# A Helical Minibinder at the Surface of a DUF4440 Protein

The target is a DUF4440 domain-containing protein from Pseudomonadaceae, possibly one domain of a longer chain. The site in question spans a helix, several strands and neighboring loops.

Target sequence: MDTQKLVNEVLAAEEARRRALIDDNAAKVAEVFAQDLVYVHTSGLIHDRDQYLAYARDVVRYLNVEREGLAVRVYGDTAVMTGYQVNTLQKRGEDAVVRGEGFVTQVWVKGAKGWQISSFHGSRLQG

Starting binder, 83 residues: SMPLYFEEMGAYLDEKGTEEAKELLREFEADYEEVVRTSGLSGNELDDEMNRRLIRRLRRSGLSSDEQSALVLYHDFYGQPPQ

Folding the sequences together gives this model.
Amino acid sequence: MDTQKLVNEVLAAEEARRRALIDDNAAKVAEVFAQDLVYVHTSGLIHDRDQYLAYARDVVRYLNVEREGLAVRVYGDTAVMTGYQVNTLQKRGEDAVVRGEGFVTQVWVKGAKGWQISSFHGSRLQG
Amino acid sequence: SMPLYFEEMGAYLDEKGTEEAKELLREFEADYEEVVRTSGLSGNELDDEMNRRLIRRLRRSGLSSDEQSALVLYHDFYGQPPQ
Repeated sequence: MDTQKLVNEVLAAEEARRRALIDDNAAKVAEVFAQDLVYVHTSGLIHDRDQYLAYARDVVRYLNVEREGLAVRVYGDTAVMTGYQVNTLQKRGEDAVVRGEGFVTQVWVKGAKGWQISSFHGSRLQG
Repeated sequence: SMPLYFEEMGAYLDEKGTEEAKELLREFEADYEEVVRTSGLSGNELDDEMNRRLIRRLRRSGLSSDEQSALVLYHDFYGQPPQ
């Protein structure tokens, strides 16, 4: 199997995650995350899959998700992605907006439904 | 700012919060006052310290995921230092 093809598949899956969040498409967001998801926010708040999906659906609106410096390493059906992220978030129902900057490690697992994130771990970049 | 966070989070919990959440917020405000009094932290360092303390309290709590998310969300939106 061509490793670069797998890398490109994972990069495409990350672009689909970005688009799904920005488009506020709950069904597409749900497709990105594995059933065993552990999502660690840059604050240190930890969500499982249902908690994160509810958070993204009901609590915050992703106005933008910016990625830079993405690198992907493939280990069979697992891939590790690292890179910078800037989220522009709006509190739903309010005007309040924040930008959160972090460095993120994402573990992707390829299954019957394609690549899904099983671990998302953000670390704060502010001083 | 942390004063704004306590004002906004307090108002939310007064309307919708459990007693456990209100008590946690009171304890967290006491944490803030102590940190300011004893540490000399400011800006992003104070924000990081308060965030760590909030998360520690939430981990030990019996609060629902919704309440924990709200407490962190309000800190994210209202508690950050001026930049």

The binder meets this site mainly through its third and fourth helices. Each mutant is compared with the template, the best design so far. All structures and outcomes reflect a prediction model's assessment of the interface, not laboratory measurement.

## Helix 4 and its neighbor

The first mutant, D66I+A70E, changes two helix 4 residues that make no consistent target contact. Predicted affinity is much higher, and the mutant becomes the template. Binder E70 forms a salt bridge with target K91, while I66 grazes target A54 and V59. Charge pairing, a better nonpolar match or both could explain the gain.

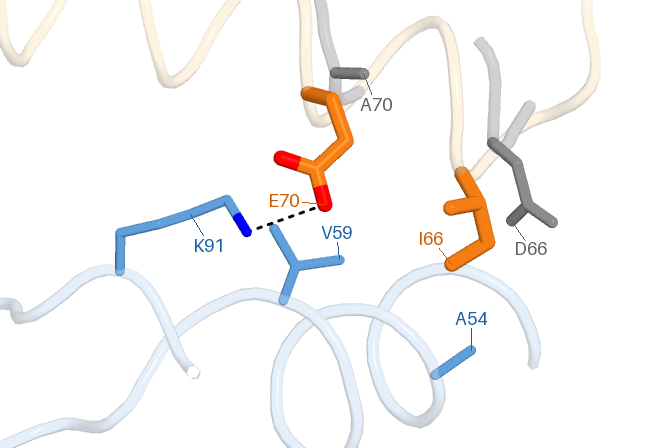
D66I+A70E, with old side chains in gray, new ones in orange, and target A54, V59 and K91 in blue. The close-ups each come from a single predicted structure, whose polar contacts are dashed; some don't hold up in repeat predictions, and the text doesn't count them.

S69D replaces a helix 4 serine that hydrogen-bonds to target H47 and rests against Y55. The mutant is far inferior by the score. Aspartate keeps the hydrogen bond, but binder L73 shifts from target K91 to Y55 and V59. A charge may be costly at this partly enclosed position.

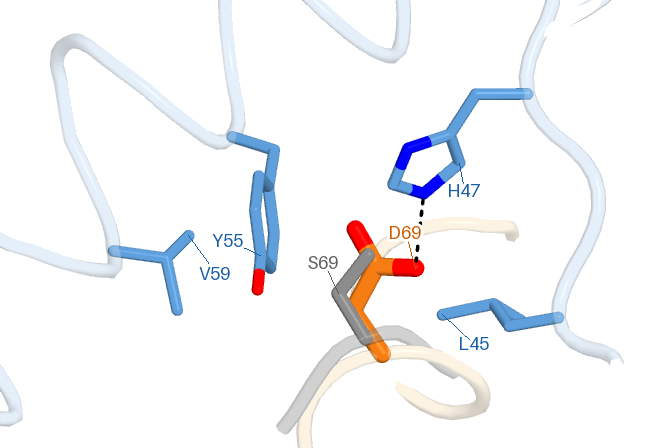
S69D beside target L45, H47, Y55 and V59.

In N51H+Y78Q, the original asparagine on helix 3 hydrogen-bonds to the backbone of target S43, and the tyrosine on helix 4 bonds to target E94 and touches A96. Predicted affinity is much lower. The binder can no longer be placed reliably, so neither new contacts nor individual blame can be assigned.

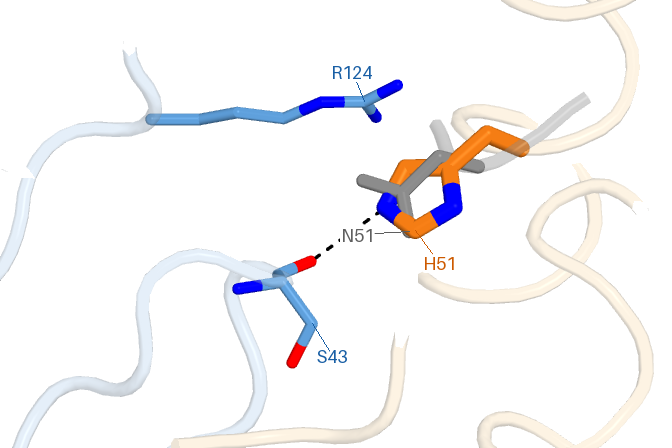
N51H near target S43 and R124.

S69Y puts an aromatic ring in place of the serine facing target H47 and Y55. By the score it is far inferior, and its binding arrangement is uncertain. Together with S69D, this suggests a position suited to a small, neutral side chain.

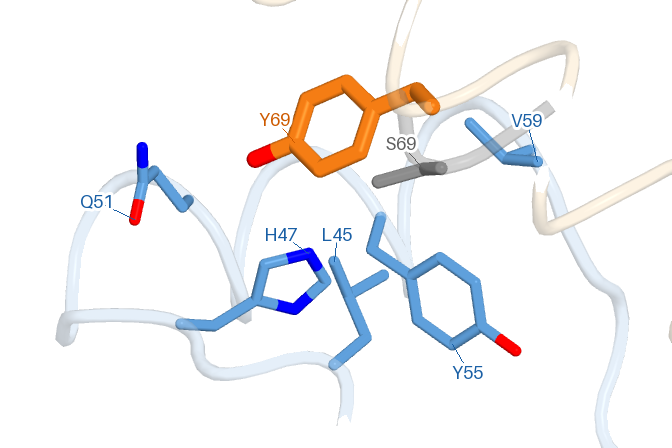
S69Y among target L45, H47, Q51, Y55 and V59.

## Around target R124 and Q126

D47F exchanges a helix 3 aspartate that forms a salt bridge with target R124. Predicted affinity is higher, and the substitution is carried forward. F47 lies against the arginine, binder N51 gains a hydrogen bond to it, and binder L73 reaches target V59. Aromatic packing on arginine may be worth more than a salt bridge that competes with water.

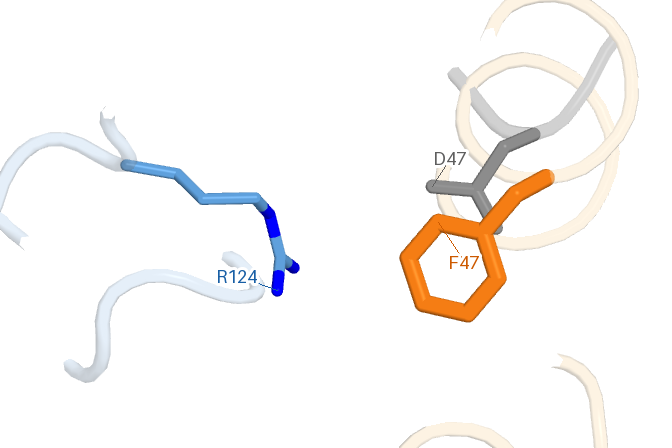
D47F next to target R124.

D48R+V72L alters a helix 3 aspartate hydrogen-bonded to target Q126 and a helix 4 valine resting on target L45. The pair proves far inferior by the score. Both new residues keep those partners, and binder I55 reaches target G44, but binder N51 loses its bond to target R124. Leucine's bulk or the charge reversal could be responsible.

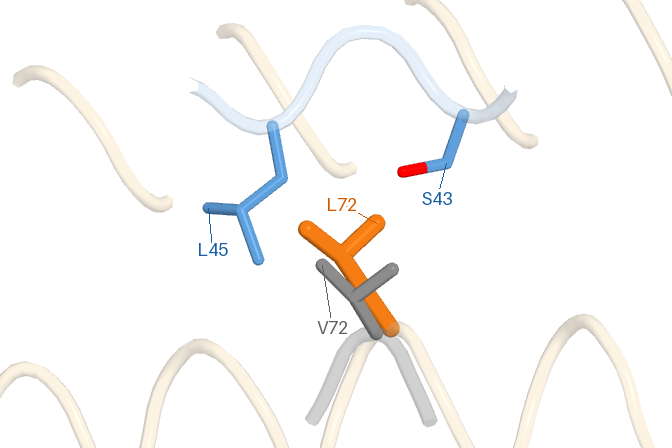
V72L with target S43 and L45.

## The ends of helix 4

Binder D76 forms a salt bridge with target R124, and F77 covers target L89, Q90, K91 and A96 through V98. With D76L+F77S, predicted affinity is much lower. No dependable complex emerges. Removing a charge pair and a broad nonpolar contact together probably leaves this end of the helix poorly anchored.

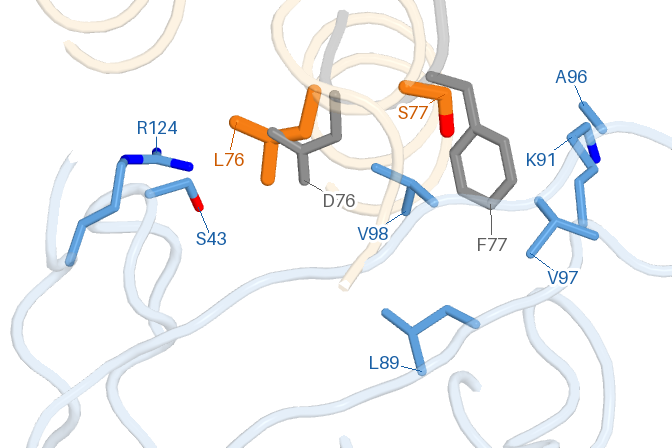
D76L+F77S, overlaid on the template's pose, with target L89, K91, A96, V97, V98 and R124.

S65I+Y78K changes opposite ends of the helix, where serine touches target Q51 and tyrosine engages target E94 and A96. The score marks it as far inferior. I65 adds contact with target H47, but K78 only brushes target A96 and does not pair with E94. Several other contacts disappear too. Loss of the tyrosine is a plausible cause, though it is not tested alone.

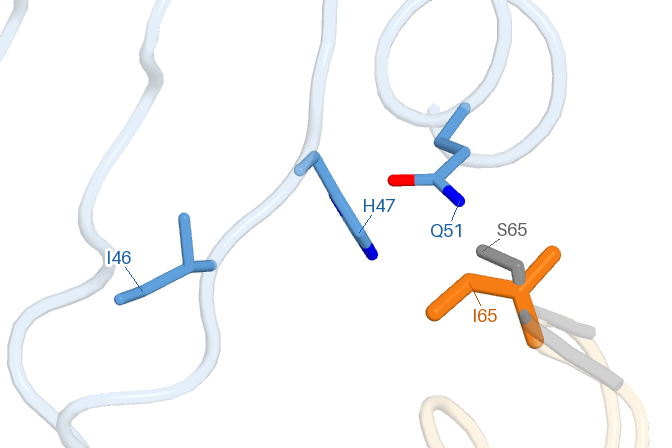
S65I beside target I46, H47 and Q51.

D48R+F77L combines the charge reversal facing target Q126 with a change to the phenylalanine spanning target L89 to K91 and A96 to V98. This mutant is superior by the score, and both substitutions enter the template. R48 retains the hydrogen bond, while L77 keeps only target A96, V97 and V98. Elsewhere, binder Y12 on helix 1 reaches target K91, and binder I66 settles against target A54 and V59. The smaller leucine may let the binder seat better, although the credit cannot be divided. Since R48 is acceptable here, V72L becomes the likelier problem in D48R+V72L.

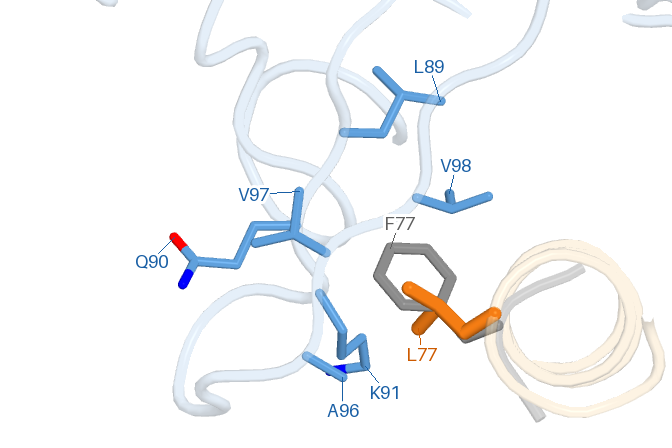
F77L with target L89, Q90, K91, A96, V97 and V98.

## The face of helix 3

F47W enlarges the ring lying against target R124. Predicted affinity is essentially unchanged, so the template keeps phenylalanine. Tryptophan makes the same contact, while binder R48 comes close to the like-charged target arginine. Either ring appears to provide enough packing surface.

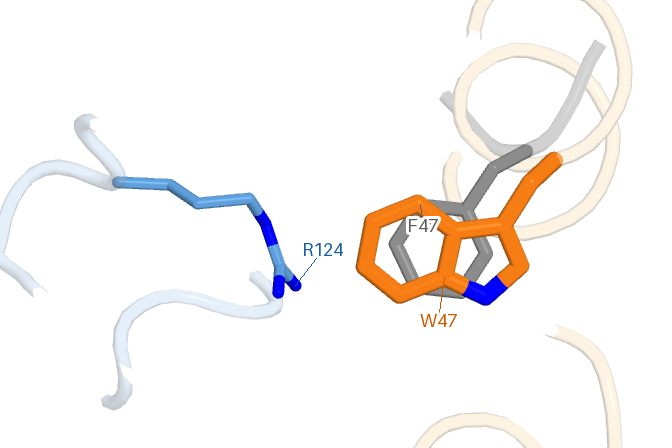
F47W next to target R124.

I55P replaces an isoleucine that sits against target S43 and L45. The result is far inferior by the score. Proline only skims target S43 and G44, binder N51 loses its hold on target S43, and binder Y12 leaves target K91. Lacking a backbone amide hydrogen, proline probably distorts the helix as well as reducing packing.

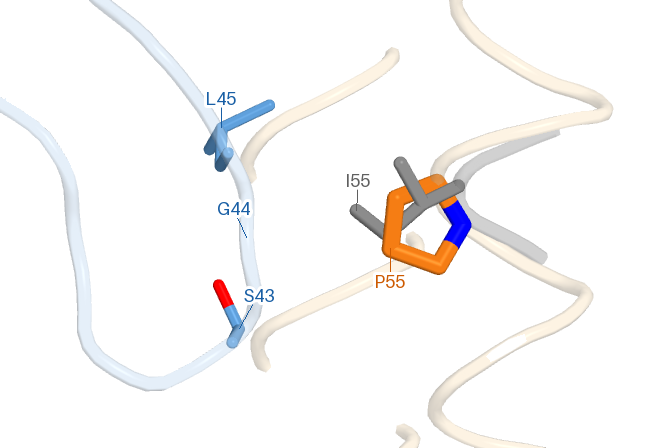
I55P beside target S43, G44 and L45.

## Along helix 4 and across to target R124

In the template, S65 touches target Q51, and L73 contacts target V60 and K91. S65Y+L73F has lower predicted affinity. Y65 adds a hydrogen bond to target Q51, F73 spreads onto target L89, Q90, A96 and V98, and binder K16 pairs with target E94. However, binder Y74 loses its bond to that glutamate, and binder Y78 leaves target A96. The added contacts may come at the expense of better ones.

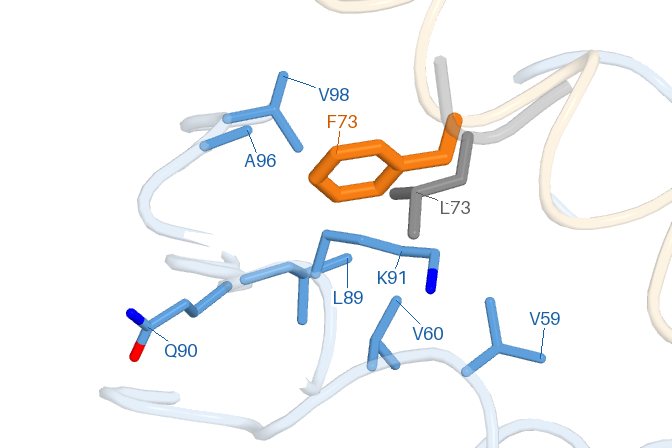
L73F among target V60, L89, Q90, K91, A96 and V98.

V72W introduces tryptophan where valine meets target L45. Predicted affinity is much lower. The ring touches target H41, S43, L45 and Y55 and hydrogen-bonds to S43, yet binder F47 and N51 both lose target R124, and binder Y12 loses target K91. The bulky side chain probably acts as a wedge between the proteins.

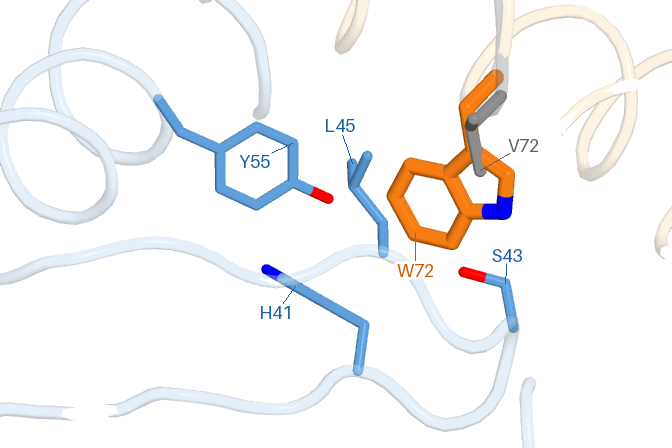
V72W with target H41, S43, L45 and Y55.

F47N+E70G replaces the ring on target R124 and the glutamate that now lies against target K91. The mutant is inferior by the score. N47 makes only glancing contact with target Q126, G70 has no stable partner, and binder Y12 leaves target K91. Lost packing at either position, or glycine's weak helix propensity, could account for this.

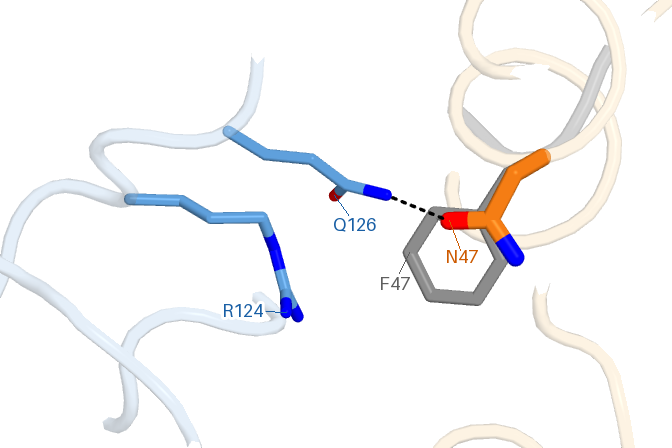
F47N near target R124 and Q126.

V72W+Y78L changes both the valine on target L45 and the tyrosine at target E94 and A96. Relative to the template, predicted affinity is far lower. W72 makes the same contacts as in the single mutant, with the same losses elsewhere, and L78 finds no lasting partner. Tryptophan alone produces a large drop, so this pair says little about position 78.

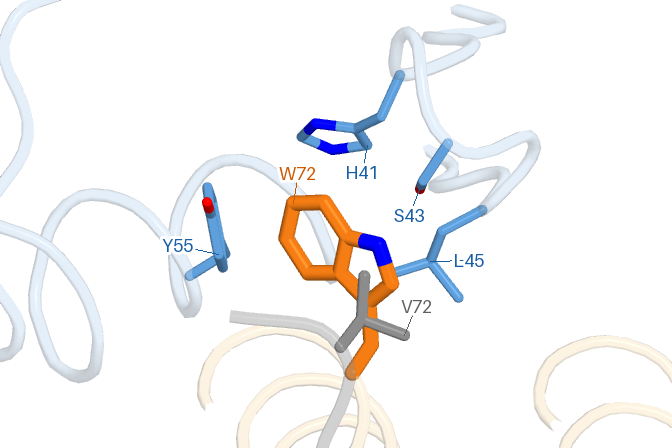
V72W in the double mutant, with target H41, S43, L45 and Y55.

V72Y offers target L45 a tyrosine in place of valine. It is far inferior by the score. The ring contacts target S43 and L45, while binder Y12 loses target K91 and binder F47 and N51 lose target R124. Excess volume is again the likely cause.

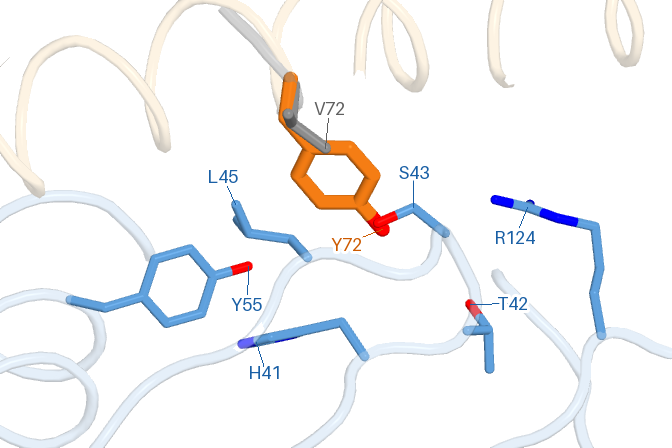
V72Y among target H41, S43, L45, Y55 and R124.

V72A shortens the same side chain facing target L45. The score is about level, and valine stays in the template. Alanine scarcely reaches the leucine, and binder N51 loses its bond to target R124. Position 72 thus seems to tolerate shrinking much better than growth, and loss of that bond alone is unlikely to explain the results for larger residues.

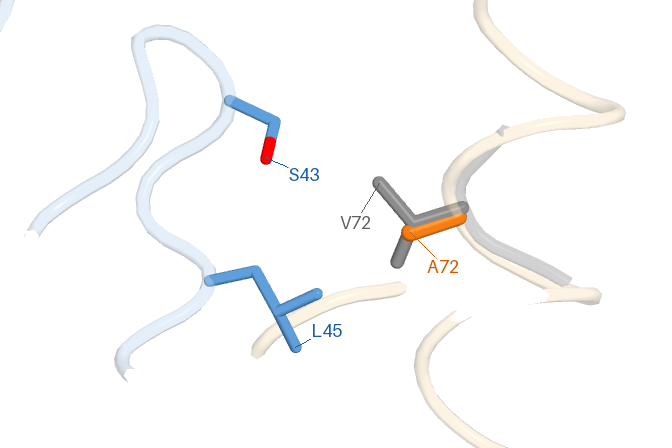
V72A with target S43 and L45.

D76A+L77Y alters the aspartate paired with target R124 and the leucine on target A96, V97 and V98. Predicted affinity is much lower. Y77 keeps the leucine's partners and A76 touches target V98, but the salt bridge is gone. Binder F47 and N51 also release target R124, and binder Y12 leaves target K91. D76 may position the arginine for its other partners, though tyrosine's bulk could also disturb the fit.

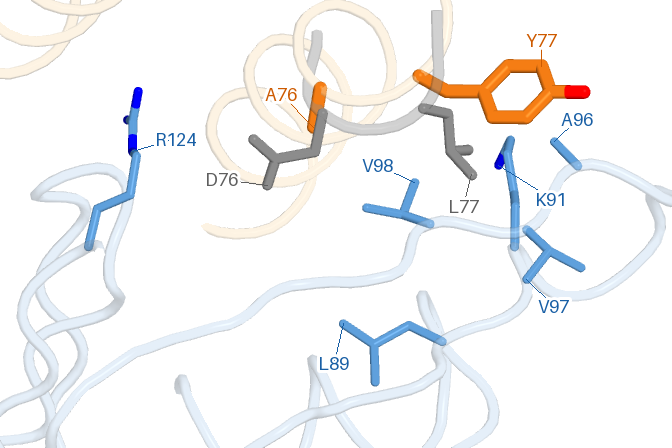
D76A+L77Y with target A96, V97, V98 and R124.

## The interface as a whole

The best design is the mutant that introduces D48R+F77L. In full it carries D47F+D48R+D66I+A70E+F77L, its interface is modelled with confidence, and its predicted affinity is much higher than that of the starting binder.

Final sequence: SMPLYFEEMGAYLDEKGTEEAKELLREFEADYEEVVRTSGLSGNELFREMNRRLIRRLRRSGLSSIEQSELVLYHDLYGQPPQ

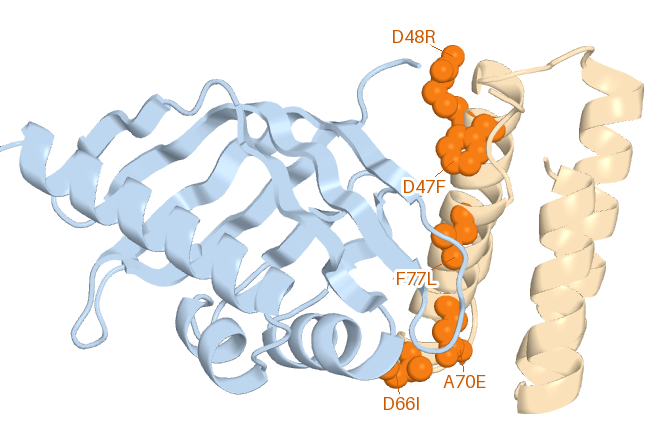
The final complex, with the target in pale blue, the binder in pale orange, and side chains that differ from the start as orange spheres.

Around target R124, the predictions favor an aromatic ring at binder position 47, accompanied by acidic D76 and by N51, which also bonds to the backbone of target S43. Binder I55 supplies nonpolar packing against target S43 and L45, and R48 is acceptable opposite target Q126.

Along helix 4, they favor nonpolar I66 facing target A54 and V59, small neutral S69 at target H47, and E70 beside target K91. Position 72 suits valine or alanine. The best design also places leucines at 73 and 77 against target V60 and A96 to V98, respectively, with binder Y74 and Y78 bonding to target E94. Only the preferences at binder positions 47, 55, 69 and 72 rest on single substitutions, so the others are less certain.

The predictions disfavor proline at binder position 55, an acid or large ring at 69, and bulk at 72. Every mutant that replaces binder N51, D76 or Y78 also fares poorly. Across this site, side chains that let both helices stay seated appear preferable to larger ones that gain local contacts while displacing their neighbors.